# Mutating a nanobody against a Rathayibacter DUF1902 protein

The starting design is a nanobody (VHH) that the model cannot place with confidence on its target, a DUF1902 domain-containing protein from Rathayibacter. All structures and outcomes here are computed, and none has been tested by experiment.

The target sequence, possibly one domain of the protein, is: MTTRTLAAVAERDGRTWLVSIPELGTALRASTVSEVDTVARAAAAQLLDLPESEIELMTSVRVTPQAGPREPAVRRGAQRP

The starting nanobody is: QVQLVESGGGLVQAGGSLRLSCAASGSTSNILFMGWYRQAPGKQRELVAAISSGGGITYGDFVKGRFTISRGNAKNTVYLQMNSLSVEDTAVYYCAASIQEGGGIGKLYWGQGTQVTVSS

The predicted pose of the binder on its target:
């Protein structure tokens, strides 16, 4: 088989989905989770100059919680202007 | 339209640490992610770390907990703390930003690169 296998990551960002392919250094937004595979495949195909049929995506869907385990609140304005 | 300014590279002894900084300026209102990539002589460019606008973080497999990406409060500045450096980390490190300027794929911008050299 001559397919190219890539990992894609989809993260909900407000009302849209941020779709990234970190290996290719690319990202874009999808309106719904159901569009993630389609937009990621099209982006990869364009960047690699390959037909979409030759691309295999392994897409992970992540939930990004707001309260990370090691991110204490930082006061605004602590960084000088 | 977008400029990335890197700093913090240099020569360091094995086991040492460096902190890279990158600031994006220009049309940066729609950054999708910022991150660091590296290229060693004779090798292809590879992902080191990226942080998305939503705060999601991805590291390259070789990082193995040694590097930490973080983002400044303005979200157009990223840092890479590199600890436990080894000779194998010697490379040019590039800052990159993907920016949504219209529909479709975000446009990828690159910094000039900063040399990191780890001596044994």
């Amino acid at each position: 088989m001559t397919t190219r296998t890539l990992a894609a990551v989809a993260e909900r960002d407000g009302r849209t989905w941020l779709v990234s392919i970190p290996e290719l250094g690319t990202a874009l937004r999808a309106s719904t989770v159901s569009e993630v595979d389609t937009v990621a495949r099209a982006a990869a195909a364009q960047l690699l100059d390959l037909p979409e049929s030759e691309i295999e995506l392994m897409t992970s869907v992540r939930v990004t919680p707001q309260a990370g385990p090691r991110e204490p609140a930082v006061r605004r304005g602590a960084q000088r202007p | 339209q977008v400029q990335l300014v890197e700093s913090g590279g240099g020569l360091v002894q094995a086991g040492g640490s460096l902190r890279l900084s990158c600031a994006a300026s220009g049309s940066t209102s729609n950054i999708l992610f910022m991150g660091w990539y590296r290229q060693a002589p004779g090798k292809q460019r590879e992902l080191v770390a990226a942080i998305s606008s939503g705060g999601g973080i991805t590291y390259g497999d070789f990082v193995k907990g040694r590097f930490t990406i973080s983002r400044g409060n303005a979200k157009n500045t990223v840092y890479l703390q590199m600890n436990s450096l080894s000779v194998e980390d010697t490379a040019v490190y590039y800052c990159a930003a993907s920016i949504q300027e219209g529909g479709g794929i975000g446009k990828l911008y690159w910094g000039q690169g900063t040399q990191v050299t780890v001596s044994s």

Residues are numbered sequentially along each chain, not by an antibody scheme. Each step makes one mutation in the binder and compares it with the baseline, the best design so far.

## Step 1: G56H

G56H, in CDR2, is predicted to boost binding. With glycine here there is no reliable pose to inspect. Histidine lies against target V9, E11 and R62 and forms a hydrogen bond with R62. Its ring offers both a flat surface and polar nitrogens, which probably helps anchor the loop on this partly nonpolar, partly charged patch. H56 joins the baseline.

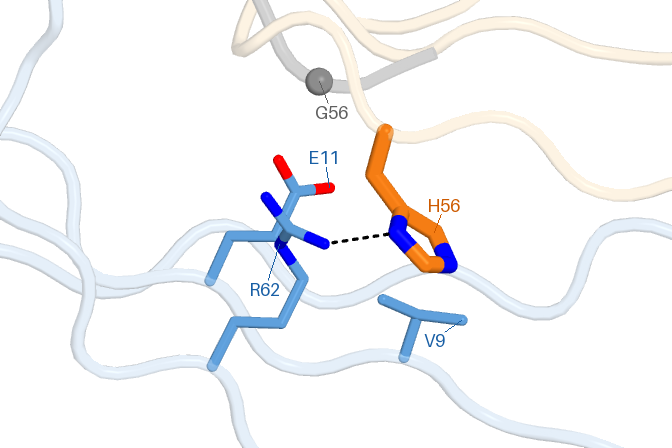
G56H is shown with target V9, E11 and R62, with the old residue in gray, the new side chain in orange and the target residues in blue. Each close-up shows one of several predicted models, with close polar atoms joined by dashes; only those that persist from model to model count as bonds in the text.

## Step 2: T58R

With T58R, also in CDR2, the nanobody is predicted to bind far more weakly. Threonine rests against target P22, whereas the arginine variant cannot be placed reliably. A long, charged side chain may be a poor substitute for a compact one beside the proline ring. The baseline keeps T58.

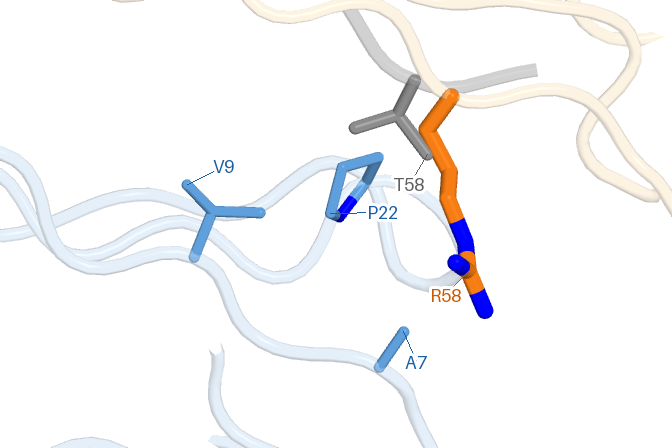
T58R is shown with target A7, V9 and P22.

## Step 3: G54Y

The CDR2 mutation G54Y is computed to be unfavorable. Glycine only grazes target E11 and L18, while tyrosine meets E11, D13 and L18 and hydrogen-bonds to D13. Elsewhere, binder F33 trades target S20 and P22 for T26 and A27. The large ring may win its local contacts at the cost of shifting the wider interface, and it is not retained.

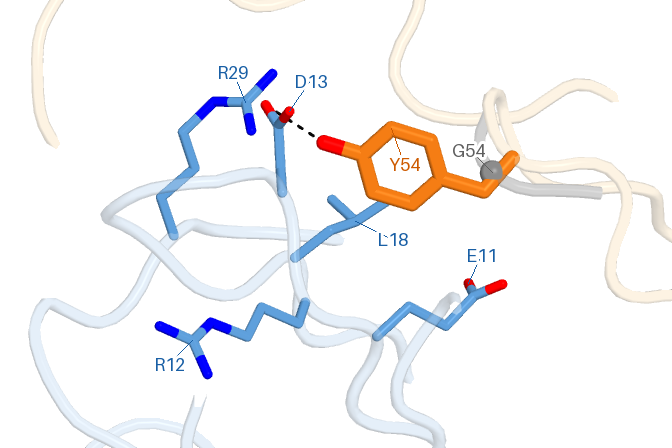
G54Y appears beside target E11, R12, D13, L18 and R29.

## Step 4: L32I

L32I, in CDR1, is predicted to diminish binding. Leucine contacts target L18 and A27, but with isoleucine the model finds no dependable pose. The residues are isomers, so shape is the likely cause: isoleucine branches next to the backbone and may fit this nonpolar patch less well. L32 stays.

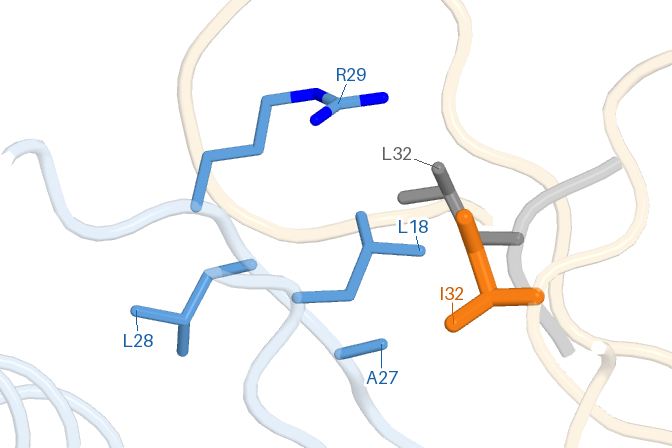
L32I is drawn with target L18, A27, L28 and R29.

## Step 5: G54L

The G54L variant is predicted to bind much more tightly. Where glycine makes only glancing contact with target E11 and L18, leucine settles against E11, D13 and L18. It plausibly covers L18 and the carbon portions of the acidic side chains without the bulk of tyrosine. The baseline now carries L54 and H56.

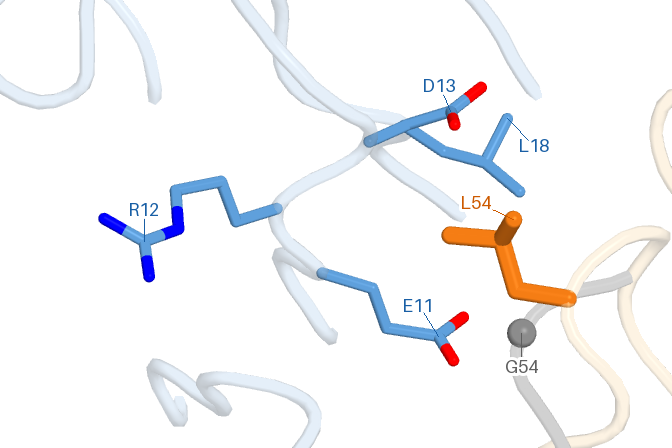
G54L is shown with target E11, R12, D13 and L18.

## Step 6: T58W

T58W is computed to be strongly unfavorable. Tryptophan keeps threonine's contact with target P22 and also reaches V9 and S20. However, binder F33 leaves target S20 and P22 for T26, and binder Y37 no longer rests against target G25. The indole seems to crowd its neighbors out of place, which, together with T58R, suggests limited room here. T58 is kept.

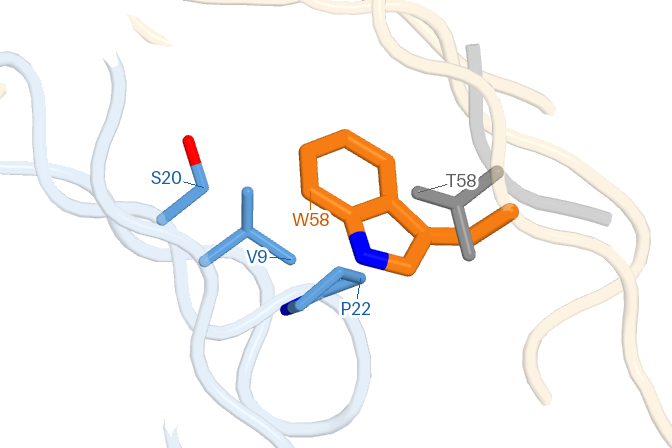
T58W appears with target V9, S20 and P22.

## Step 7: S98I

With S98I, in CDR3, the design is predicted to bind worse. Serine touches target T26 and A27 and hydrogen-bonds to the A27 backbone. Isoleucine contacts G25, T26 and A27 but has no hydroxyl to make that bond. Binder Y37 and L108 also lose contact with target G25, including the hydrogen bond from Y37 to its backbone. The added nonpolar surface apparently fails to repay these losses, and S98 remains.

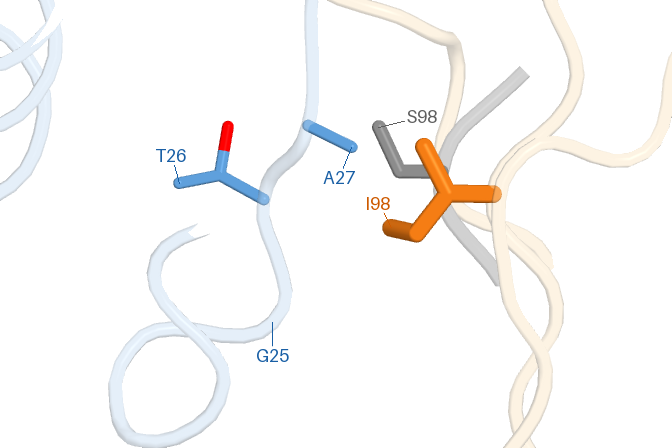
S98I is drawn beside target G25, T26 and A27.

## Step 8: L54N

L54N makes the nanobody less likely to bind, by the model. Leucine spans target E11, D13 and L18, whereas asparagine retains only D13, and binder H56 loses its hydrogen bond to target R62. A polar amide probably cannot replace leucine's hydrophobic contact, and the effect may spread along the loop. The baseline is unchanged.

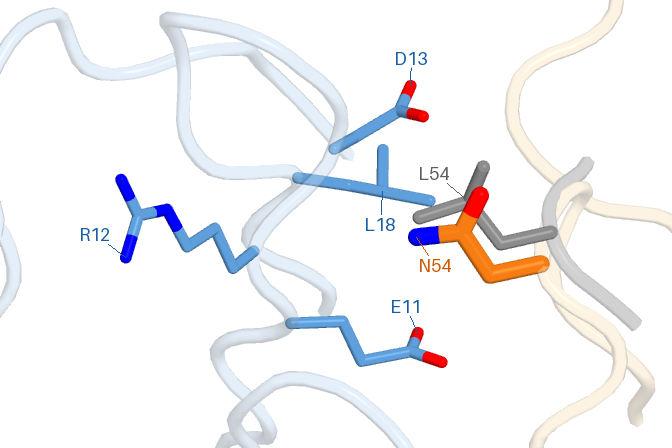
L54N is shown with target E11, R12, D13 and L18.

## Step 9: L54I

L54I is predicted to diminish binding. Isoleucine meets the same target residues as leucine, E11, D13 and L18, so the contacts do not explain the difference. Branching near the backbone might suit this loop less well. Leucine is retained.

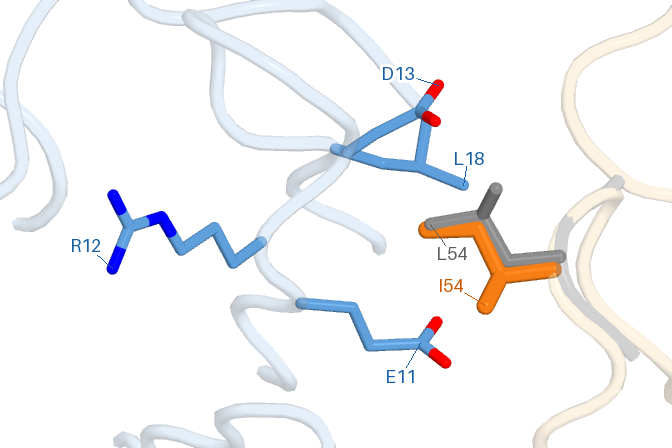
L54I appears beside target E11, R12, D13 and L18.

## Step 10: F33Q

The CDR1 mutation F33Q is computed to be favorable. Phenylalanine lies across target S20, P22, G25 and A27, and glutamine exchanges that packing for a hydrogen bond to S20. A slimmer, polar side chain may sit more comfortably beside the serine hydroxyl and nearby backbone groups, even though it touches less of the target. Q33 joins L54 and H56 in the baseline.

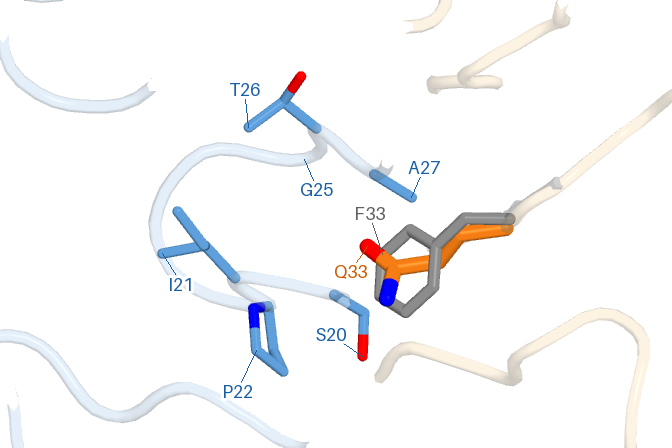
F33Q is shown with target S20, I21, P22, G25, T26 and A27.

## Step 11: S98I with Q33 present

Repeated on the new baseline, S98I is predicted to diminish binding sharply. Serine here touches target T26 and hydrogen-bonds to the A27 backbone. Isoleucine again gives up that bond while contacting G25, T26 and A27, and binder L108 separates from target G25 and L47. The bond is lost in both backgrounds, which supports a role for the hydroxyl. S98 stays.

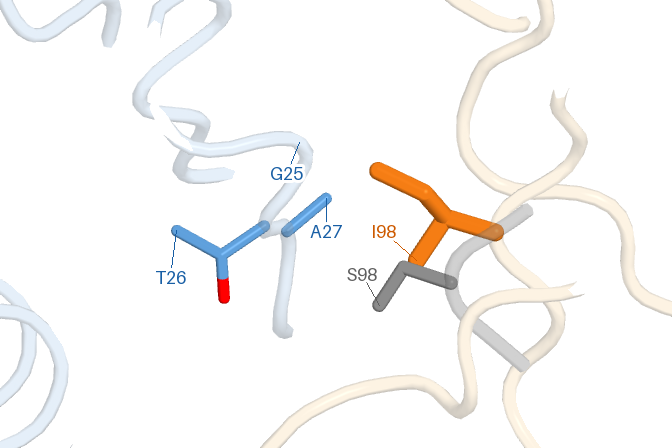
S98I is drawn with target G25, T26 and A27.

## Step 12: A50L

With A50L, in CDR2, the design is predicted to bind far worse. Alanine only brushes target P22, and leucine makes fuller contact. Binder Q33 also gains hydrogen bonds to the backbone of target G25 and T26, and a contact with A27. Yet the binder's framework L47 loses target P22, and binder H56 loses target V9. Leucine may act as a wedge that displaces more useful contacts. The baseline keeps A50.

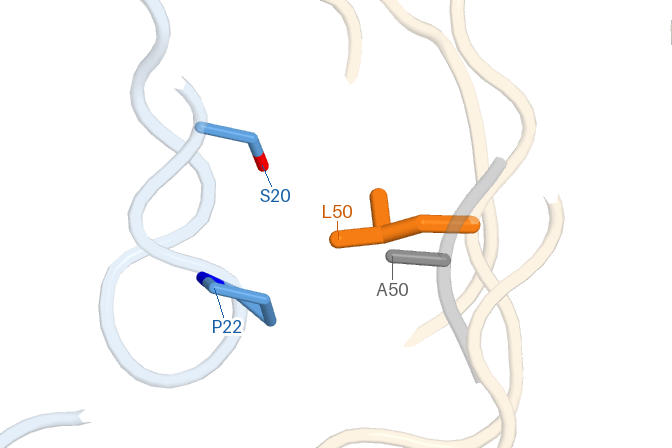
A50L appears with target S20 and P22.

## Step 13: S53D

S53D, in CDR2, is computed to be roughly neutral. Serine has only marginal contact with target L18. Aspartate forms a salt bridge with target R29 but also brings its negative charge close to target D13. Attraction and repulsion plausibly cancel, and the mutation is not carried forward.

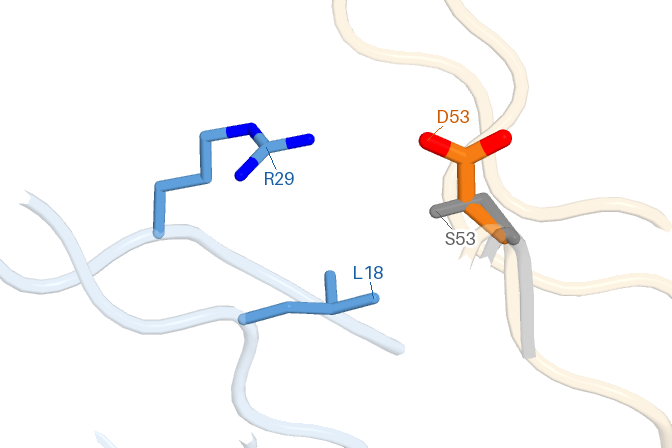
S53D is shown with target L18 and R29.

## Step 14: L54D

The L54D variant is predicted to bind much more weakly. Aspartate still touches target D13 and L18, but it loses leucine's packing against E11 and places a negative charge near both E11 and D13. Repulsion probably compounds the loss of hydrophobic surface, outweighing a new contact between binder I105 and target L28. L54 remains.

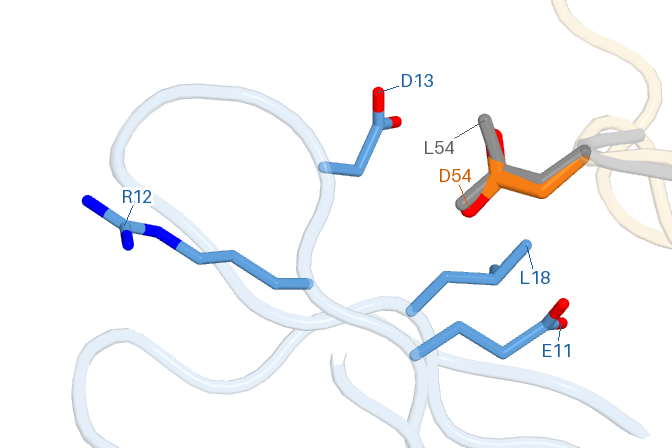
L54D is drawn beside target E11, R12, D13 and L18.

## Step 15: Q33T

Q33T leaves the nanobody about as likely to bind, by the model. Threonine gives up glutamine's hydrogen bond to target S20 and leans on A27 instead. That bond therefore seems dispensable, and the gain in step 10 may owe more to replacing the aromatic ring with something smaller and polar. The baseline keeps Q33.

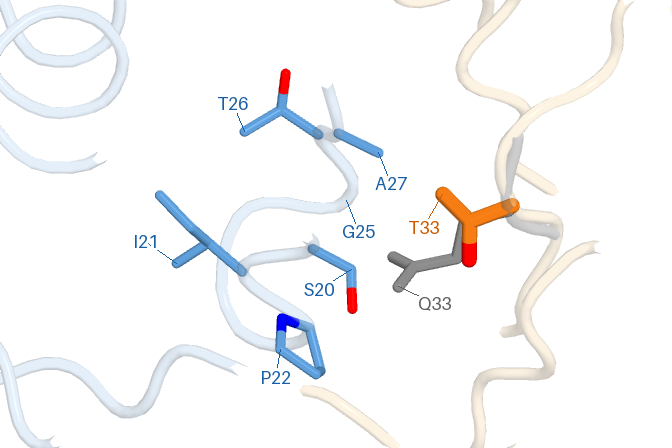
Q33T appears with target S20, I21, P22, G25, T26 and A27.

## Step 16: L32V

L32V is computed to be unfavorable. In this baseline, leucine contacts target L18, A27 and L28. Valine keeps L18 and A27 but misses L28, and binder L108 loses target L47. Shorter reach may contribute, although valine also shares isoleucine's early branching, so leucine's overall shape probably matters. L32 is retained.

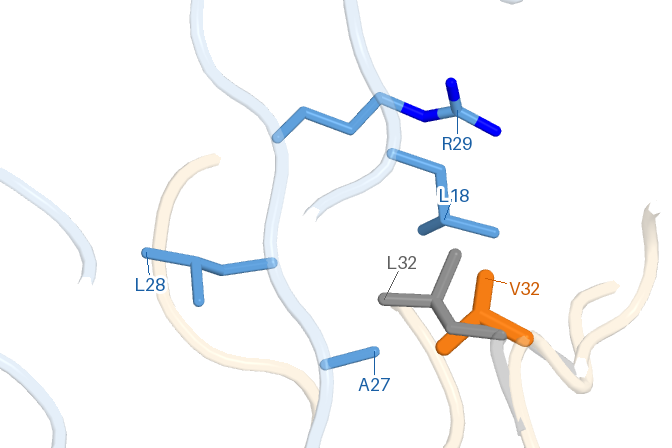
L32V is shown with target L18, A27, L28 and R29.

## Step 17: S52Y

S52Y, in CDR2, is predicted to diminish binding greatly. Serine hydrogen-bonds to target E11, whereas tyrosine lies against S20, and binder H56 loses its packing with target V9 and E11. New contacts appear: binder Q33 meets target G25, binder I51 meets target E71, and binder G55 forms a backbone-to-backbone hydrogen bond with E71. The ring appears to push CDR2 into a less useful arrangement. S52 stays.

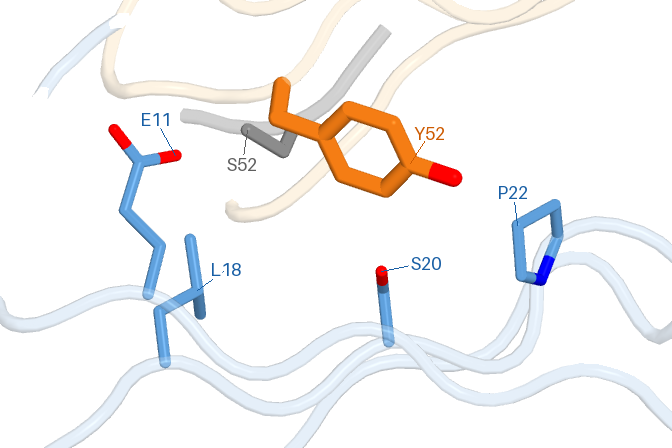
S52Y is drawn with target E11, L18, S20 and P22.

## Step 18: S98M

S98M makes the design far less likely to bind, by the model. Serine touches target T26 and bonds to the A27 backbone, but the methionine variant has no trustworthy pose from which to read contacts. Like isoleucine, methionine is larger and lacks a hydroxyl, and either feature could be responsible. The baseline keeps S98.

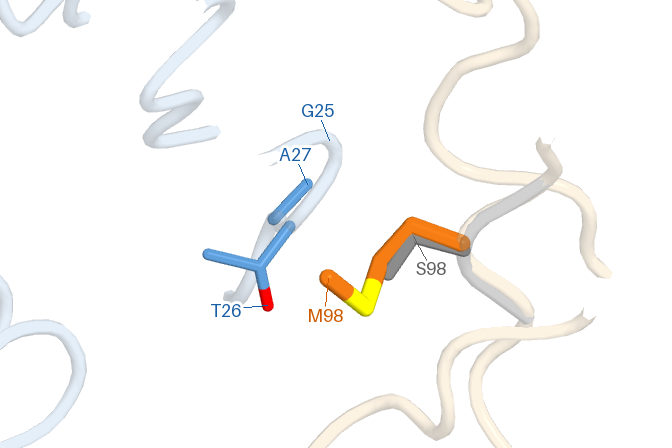
S98M is laid onto the baseline's pose beside target G25, T26 and A27.

## The resulting design and what the predictions favor

The best design combines G56H, G54L and F33Q. It is predicted to bind far better than the start, and its interface is modelled with confidence.

Its sequence is: QVQLVESGGGLVQAGGSLRLSCAASGSTSNILQMGWYRQAPGKQRELVAAISSLGHITYGDFVKGRFTISRGNAKNTVYLQMNSLSVEDTAVYYCAASIQEGGGIGKLYWGQGTQVTVSS

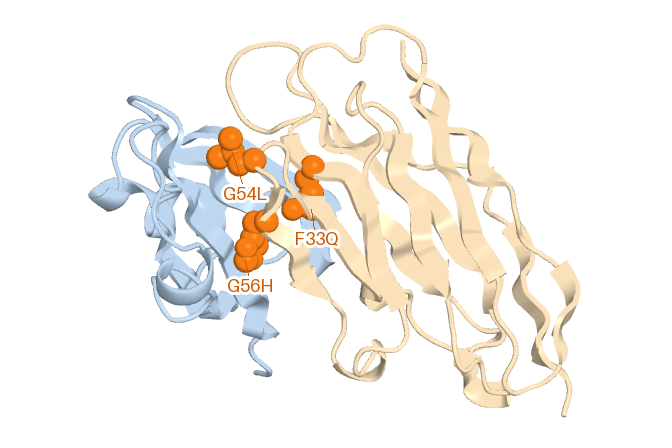
The whole final complex is shown with the target in pale blue, the binder in pale orange and the side chains changed by F33Q, G54L and G56H as orange spheres.

The predictions favor a binder that covers the target's strands and the neighboring P22 with closely fitted side chains. In CDR2, they favor histidine at 56, against target V9, E11 and R62, and leucine at 54, across target E11, D13 and L18. Nearby positions do best when small: serine at 52 to bond with target E11, and alanine at 50 and threonine at 58 beside target P22.

In CDR1, position 32 favors leucine against target L18, A27 and L28, while 33 accepts a modest polar residue, glutamine or threonine. In CDR3, serine is preferred at 98, where it joins binder G106 in hydrogen-bonding to the backbone of target A27. Binder I105 contacts target A43, and binder L108 contacts target G25 and L47. From the framework, binder Y37 bonds to the backbone of target P22 and G25, and binder L47 rests on P22. Positions 37, 47, 105, 106 and 108 are not varied, so their preferences remain untested.

The predictions disfavor bulky residues at 50, 52 and 58, larger nonpolar residues at 98, and β-branched replacements for leucine at 32 or 54. Position 54 also fares worse with tyrosine or asparagine, and much worse with aspartate beside the target's acidic residues. On this surface, an added contact is expected to help mainly when it leaves the neighboring interactions in place.